# Shaping a nanobody against a nuclear transport factor 2 family protein

The target was a nuclear transport factor 2 family protein from Micrococcales.

Target sequence: MTTAQRAVPGGTFAGQYHCCMDRAARIARFIDRQYVSDEGDVRQNVESLFAADLVYHTGEQTLSREDLVVIGTTVRATPQRSRYIEARDFEQQGDVVRWRLSAHLPATDSEDEDLHQESVVTALFGPDEKVIRVWSTPAA

Starting nanobody, numbered sequentially: QVQLQESGGGLVQAGGSLRLSCAASGSTIGNHRVTWYRQAPGKQREWVATMSPDDITSYASSVEGRFTLSRDNAKNTVYLQMNSLKPEDTAVYYCNLKIGFVNYWGQGTQVTVSS

The two are predicted to dock like this:
Amino acid sequence: MTTAQRAVPGGTFAGQYHCCMDRAARIARFIDRQYVSDEGDVRQNVESLFAADLVYHTGEQTLSREDLVVIGTTVRATPQRSRYIEARDFEQQGDVVRWRLSAHLPATDSEDEDLHQESVVTALFGPDEKVIRVWSTPAA
Amino acid sequence: QVQLQESGGGLVQAGGSLRLSCAASGSTIGNHRVTWYRQAPGKQREWVATMSPDDITSYASSVEGRFTLSRDNAKNTVYLQMNSLKPEDTAVYYCNLKIGFVNYWGQGTQVTVSS
Repeated sequence: MTTAQRAVPGGTFAGQYHCCMDRAARIARFIDRQYVSDEGDVRQNVESLFAADLVYHTGEQTLSREDLVVIGTTVRATPQRSRYIEARDFEQQGDVVRWRLSAHLPATDSEDEDLHQESVVTALFGPDEKVIRVWSTPAA
Repeated sequence: QVQLQESGGGLVQAGGSLRLSCAASGSTIGNHRVTWYRQAPGKQREWVATMSPDDITSYASSVEGRFTLSRDNAKNTVYLQMNSLKPEDTAVYYCNLKIGFVNYWGQGTQVTVSS
């Protein structure tokens, strides 16, 4: 949905869509900018959404905010057209946003396999409207 | 850019020992998964040992009891201590660092075990 909201500058609140969809939209924008369109600086994109004390659980691993910067920098070195990432089915309840992620990312070395991932991802927003926790689990 | 450098390989007599090092730059090894593989000429790369988060280790049956992993985060390095080496341990040894879904590889270090 690319509809511009320029008809009502300031004025009254837009109800629950203003609050709830902003968080899901921020996540979708980050995924697109960081991994699909390669827009913006890798570190600035990460720091605009994620808190400094981020804990990102993915399988047996725990990733820091700095780890996301390293990952983003590495993905930027791969050809954009070889990547596929789609985030869909966003649901929000309070400070928690949940979505499904489909990803195919090229290997960075000929000895590696490409990443193929279907997952359910949950993010918890904390103070300052930044993500403090993420859980990523495989999906069917 | 993340780079891994293996070192510590060389020529050793059967029954001898070597300690391989996998040193990282451009990122910290931290609590991330590090895996050693090896590849002999004309063979597929085979798994040797894995250091998983929280220093959980696992080993291929062919090396268990002879090889030991350790991690030194102050030096940003994982070690593979190889004891009781056999000629069949002769290979190029590679380390792999996994951060999230991304794998980083070193260029390898040659280990040659003479009879």

All structures and binding effects here were computed, not measured.

## The CDR2 periphery

In round 1, Asp54 to Ser in the binder gave a likely better binder and became the parent sequence. Neither residue touched the target steadily, so the contacts did not explain the gain.

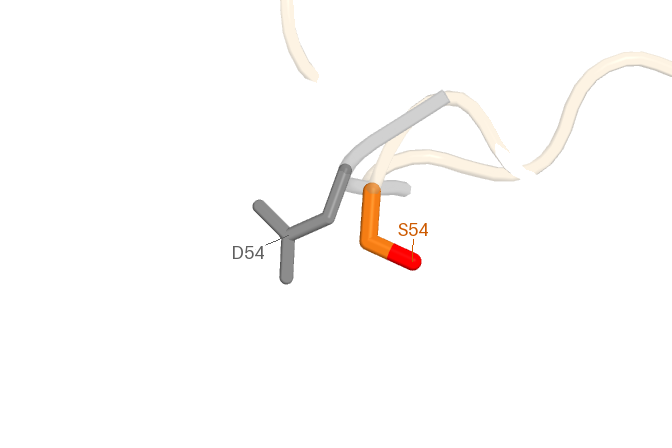
Asp54 to Ser, old side chain gray and new orange, with no target residue (blue in other close-ups) near enough to draw. Here and below, any dashes link polar atoms that lie close in one sampled model; some don't hold up in repeat predictions, and the text doesn't count them.

## CDR3 and the hydrophobic patch

Round 2 combined Ser54 to Arg, Phe101 to Pro and Asn103 to Gln, and was predicted to bind far less tightly than the parent. Phe101 had rested against the target's Ile71, Val75, Leu105 and Leu115, and Asn103 against its Asp112. The variant could not be placed reliably; proline may have distorted the loop, but no mutation was isolated.

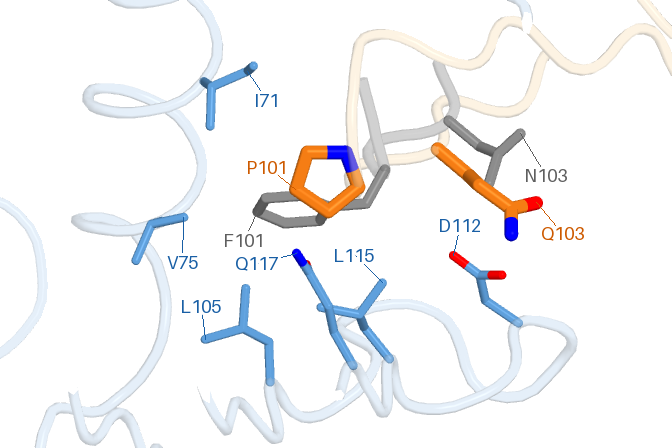
Phe101 to Pro and Asn103 to Gln, with target Ile71, Val75, Leu105, Asp112 and Leu115.

For Phe101 to Glu alone, in round 3, predicted affinity declined steeply. Again no dependable pose emerged, plausibly because this parent relied on the ring to cover the hydrophobic patch.

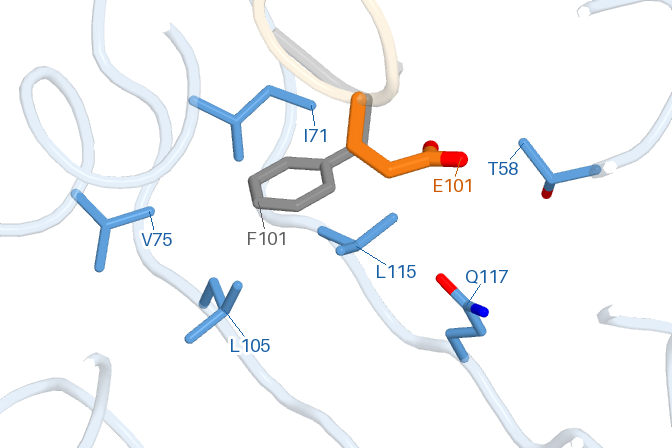
Phe101 to Glu, laid onto the earlier pose, with target Ile71, Val75, Leu105 and Leu115.

In round 4, Gly100 to Ser with Tyr104 to Phe was predicted to leave a poorer binder. Ser100 kept the backbone hydrogen bond to target Gln61 and reached Ile71, which binder residues 101 and 102 relinquished. Phe104, lacking the hydroxyl, traded hydrogen bonding and packing at target Thr74 for contact with Val70. Either mutation could have been responsible.

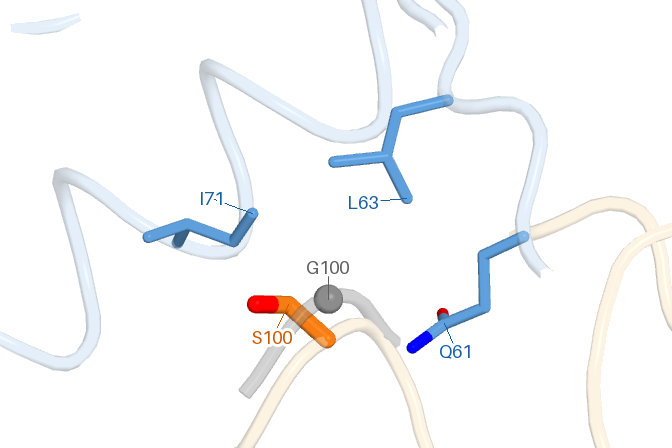
Gly100 to Ser, with target Gln61, Leu63 and Ile71.

Round 5's Asp55 to Gly and Val102 to Phe shifted modelled binding favorably, and both were carried forward. Position 55 made no lasting contact either way. Val102 had touched target Ile71 and Thr74; the ring also reached Val75 and Leu105, while binder Phe101 was left against target Leu115 and Gln117. Fuller coverage of the patch from position 102 probably helped, though it was not tested alone.

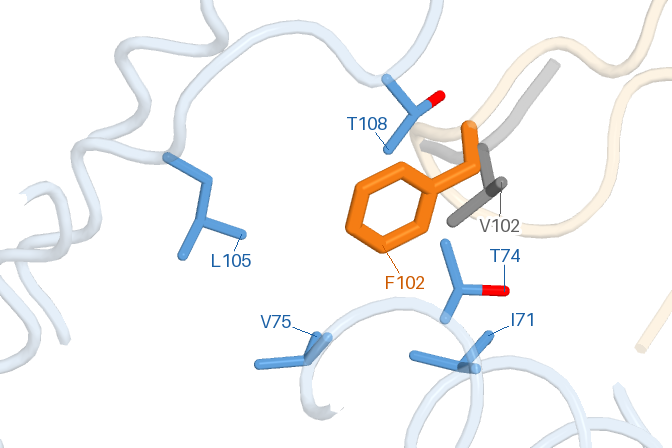
Val102 to Phe, with target Ile71, Thr74, Val75 and Leu105.

## The target helix and neighboring strand

In round 6, Tyr104 to Glu made a likely far poorer binder. The hydrogen bond and packing at target Thr74 gave way to glancing contact with Val70 and Thr74, and binder Trp105 lost its hydrogen bond to target Asp112. A flexible carboxylate apparently could not replace the phenol.

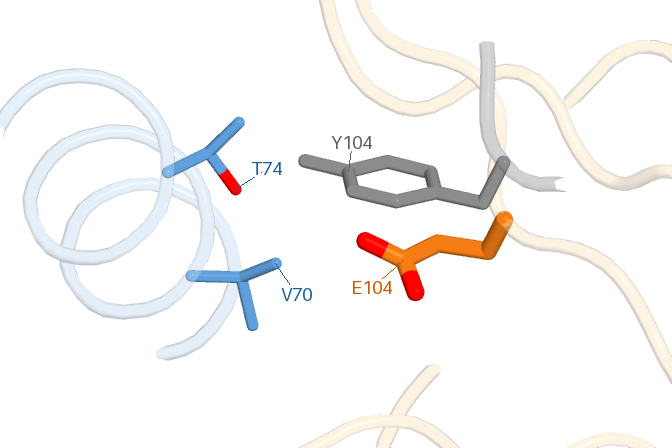
Tyr104 to Glu, with target Val70 and Thr74.

Round 7's variant, Ile99 to His with Phe102 to Met, was expected to bind much less tightly. Ile99 had lain against target Asp67 and Ile71, and Phe102 across the hydrophobic patch. No trustworthy pose remained, so the cost of adding polarity could not be separated from that of removing the phenyl ring.

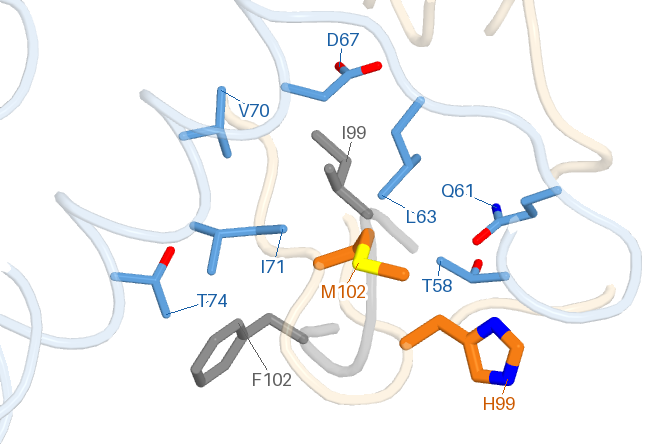
Ile99 to His and Phe102 to Met, with target Leu63, Asp67, Ile71 and Thr74.

With Gly30 to Ser, Phe101 to Glu and Asn103 to His in round 8, computed affinity fell sharply. Gly30 had lacked a steady partner, Phe101 had met target Leu115 and Gln117, and Asn103 had grazed target Thr108 and Asp112. The variant's placement was too uncertain to reveal a cause.

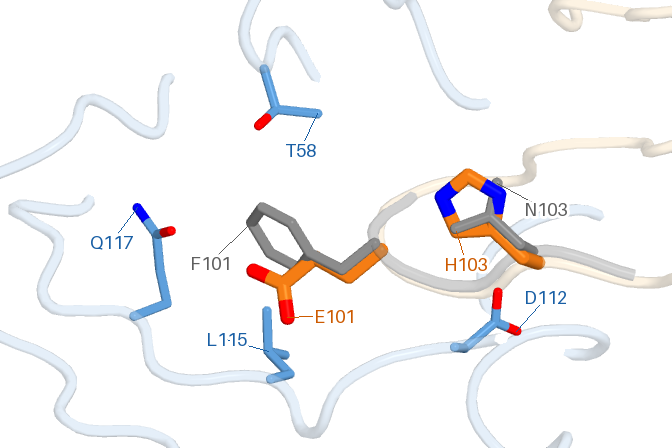
Phe101 to Glu and Asn103 to His, laid onto the earlier pose, with target Asp112, Leu115 and Gln117.

In round 9, Gly100 to Ile was predicted to weaken binding greatly. Isoleucine kept the backbone bond to target Gln61 and added packing against Leu63 and Ile71, but binder Ile99 and Tyr104 lost their packing against target Asp67 and Thr74, respectively. The bulk seemingly unseated its neighbors.

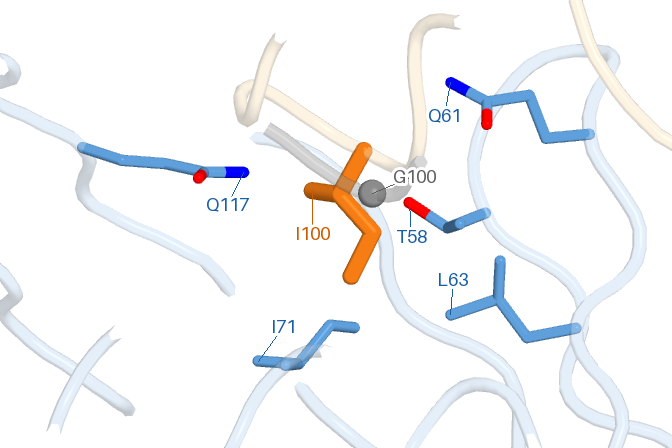
Gly100 to Ile, with target Gln61, Leu63 and Ile71.

Tyr104 to Ser, in round 10, shifted modelled binding very unfavorably. Serine made no steady contact, presumably because its hydroxyl could not reach target Thr74 without the ring.

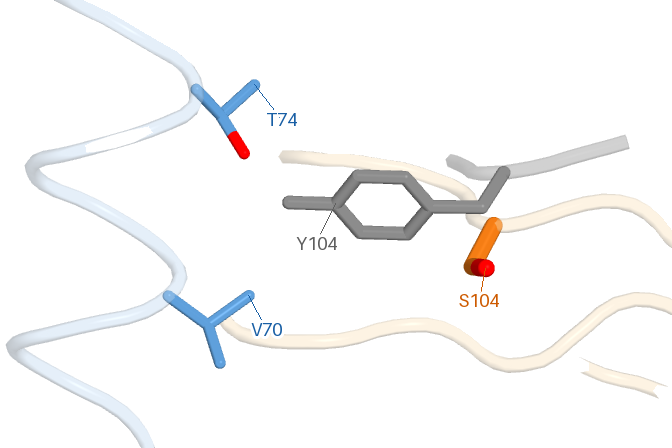
Tyr104 to Ser, with target Val70 and Thr74.

Round 11 brought Arg33 to Tyr, Pro53 to Asn and Gly100 to Val, giving a likely much poorer binder. Position 33 exchanged a salt bridge with target Glu60 for packing against Gln61, and Asn53 only brushed Glu60, where proline had packed. Val100 added contact with target Thr58 and Leu63, while binder Ile99 again left Asp67. Lost charge pairing and crowding were both plausible causes.

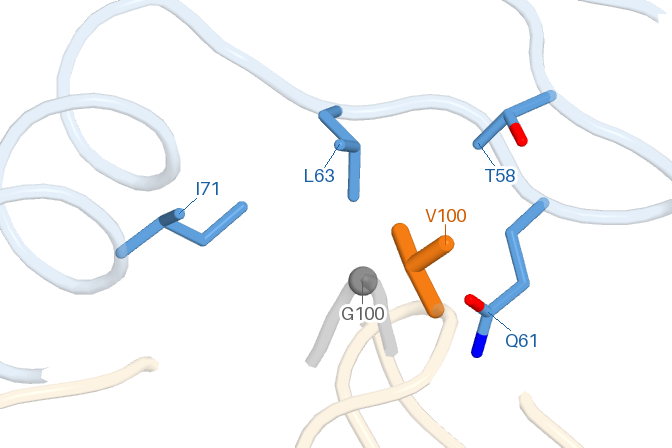
Gly100 to Val, with target Thr58, Gln61 and Leu63.

Taken alone in round 12, Tyr104 to Val was expected to bind far less tightly. Valine lost target Thr74, and binder Trp105 lost its packing against target Asp109 and its hydrogen bond to Asp112. Hydrophobicity alone appeared insufficient here.

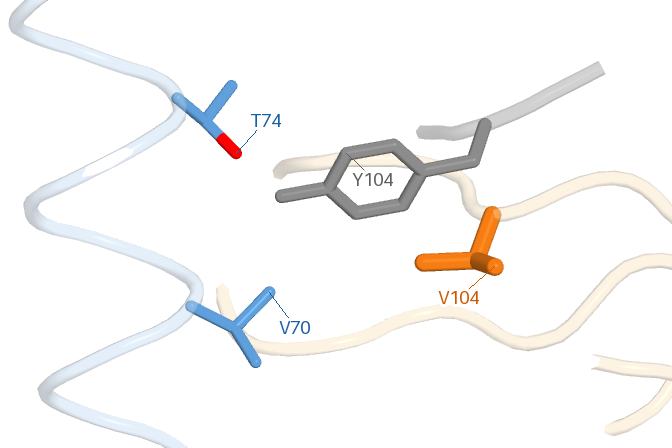
Tyr104 to Val, with target Val70 and Thr74.

## CDR1 and the acidic rim

For Ser27 to Thr, in round 13, predicted affinity declined. Serine had skimmed target Asp67 and Val70, whereas threonine hydrogen-bonded to Asp67. Elsewhere, target Asp112 switched its hydrogen bond from binder Trp105 to Asn103. These contacts did not clearly explain the decline.

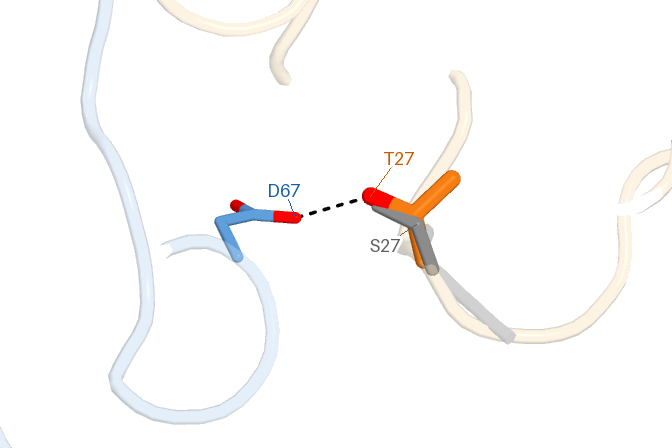
Ser27 to Thr, the old binder laid onto the new pose, with target Asp67.

In round 14, Ile56 to Thr, Phe101 to Glu and Asn103 to His were predicted to make a better binder, and all three entered the parent sequence. Position 56 still lacked steady contact. Glu101 kept target Leu115 but not Gln117, and His103 settled against target Asp112, which asparagine had only grazed. Binder Phe102 gained target Leu115, and binder Trp105 gained Glu111.

With Phe102 covering the patch, position 101 may have been freer to carry charge than in round 3. Yet round 8 had the same CDR3 and fared badly, differing only at positions 30 and 56. The contacts did not account for that reversal.

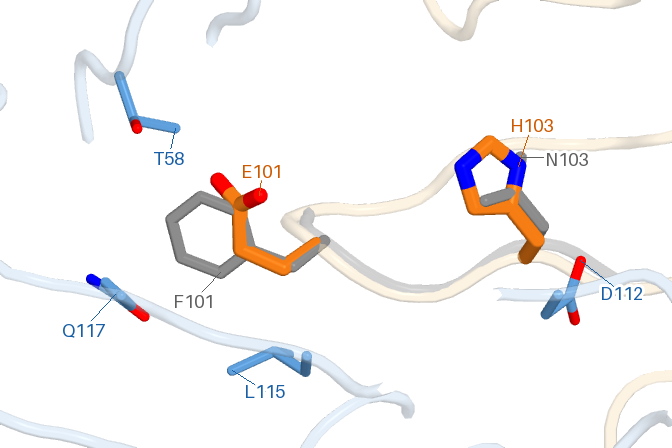
Phe101 to Glu and Asn103 to His, with target Asp112, Leu115 and Gln117.

## The flanks at target Glu60 and Thr74

Round 15's Arg33 to Tyr, Pro53 to Ala and Tyr104 to Trp shifted computed binding strongly for the worse. Positions 33 and 53 both let go of target Glu60, with Tyr33 lying against Gln61 instead. Trp104 covered target Val70 and Thr74 without the hydrogen bond. Extra aromatic surface apparently did not repay these losses.

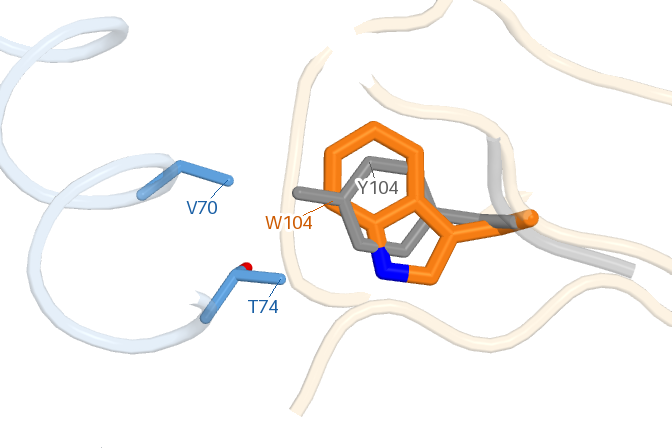
Tyr104 to Trp, with target Val70 and Thr74.

In round 16, Arg33 to Trp, Gly100 to Gln and Tyr104 to Leu produced a likely far poorer binder. Trp33 gave up the salt bridge for contact with target Gln61, binder Gln100 pressed against target Leu63 and Ile71, and Leu104 found no steady partner. Any of the three could have contributed.

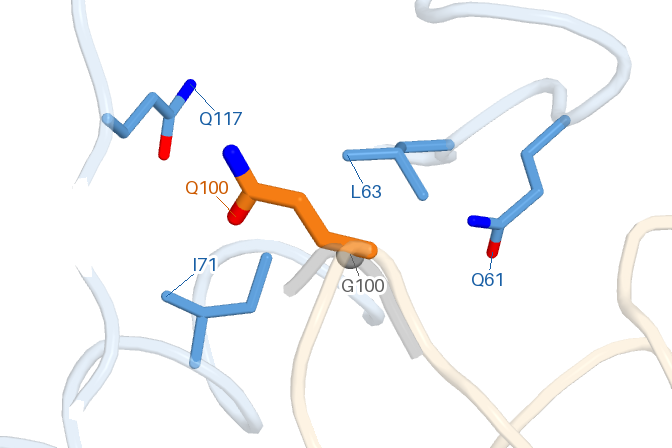
Gly100 to Gln, with target Gln61, Leu63 and Ile71.

## The whole interface

The best design came from round 14 and was predicted to bind far better than the start, with a confidently modelled interface. It carried Asp54 to Ser, Asp55 to Gly, Ile56 to Thr, Phe101 to Glu, Val102 to Phe and Asn103 to His.

Final sequence: QVQLQESGGGLVQAGGSLRLSCAASGSTIGNHRVTWYRQAPGKQREWVATMSPSGTTSYASSVEGRFTLSRDNAKNTVYLQMNSLKPEDTAVYYCNLKIGEFHYWGQGTQVTVSS

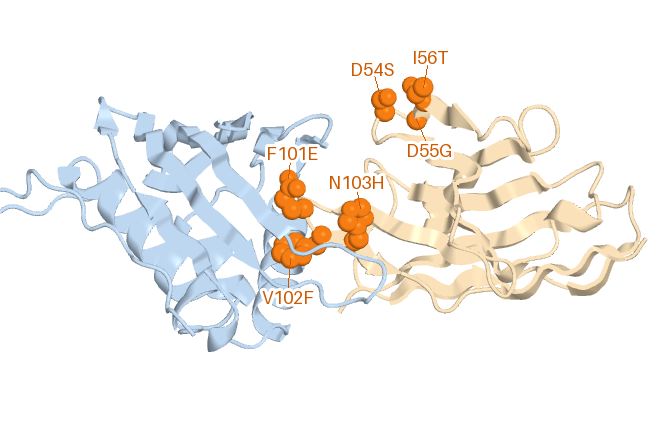
The final complex, target pale blue and binder pale orange, with side chains changed from the start as orange spheres.

The predictions favored a hydrophobic CDR3 core, with binder Ile99 against target Ile71 and an aromatic ring at 102 spanning the target's Ile71, Thr74, Val75, Leu105 and Leu115. Around it they favored specific polar pairings: binder Tyr104 with target Thr74, Arg33 with Glu60, and the Gly100 backbone with Gln61. Binder His32 bonded to target Asp67, while binder Arg45, His103 and Trp105 met the acidic loop, though none of these four was tested alone.

They disfavored adding a side chain at 100, replacing Tyr104, and combinations that abandoned target Glu60, even when new contacts appeared. Glutamate at 101 was favored in only one setting, so the predictions argued against placing charge there unless another ring covered the patch, and for caution even then.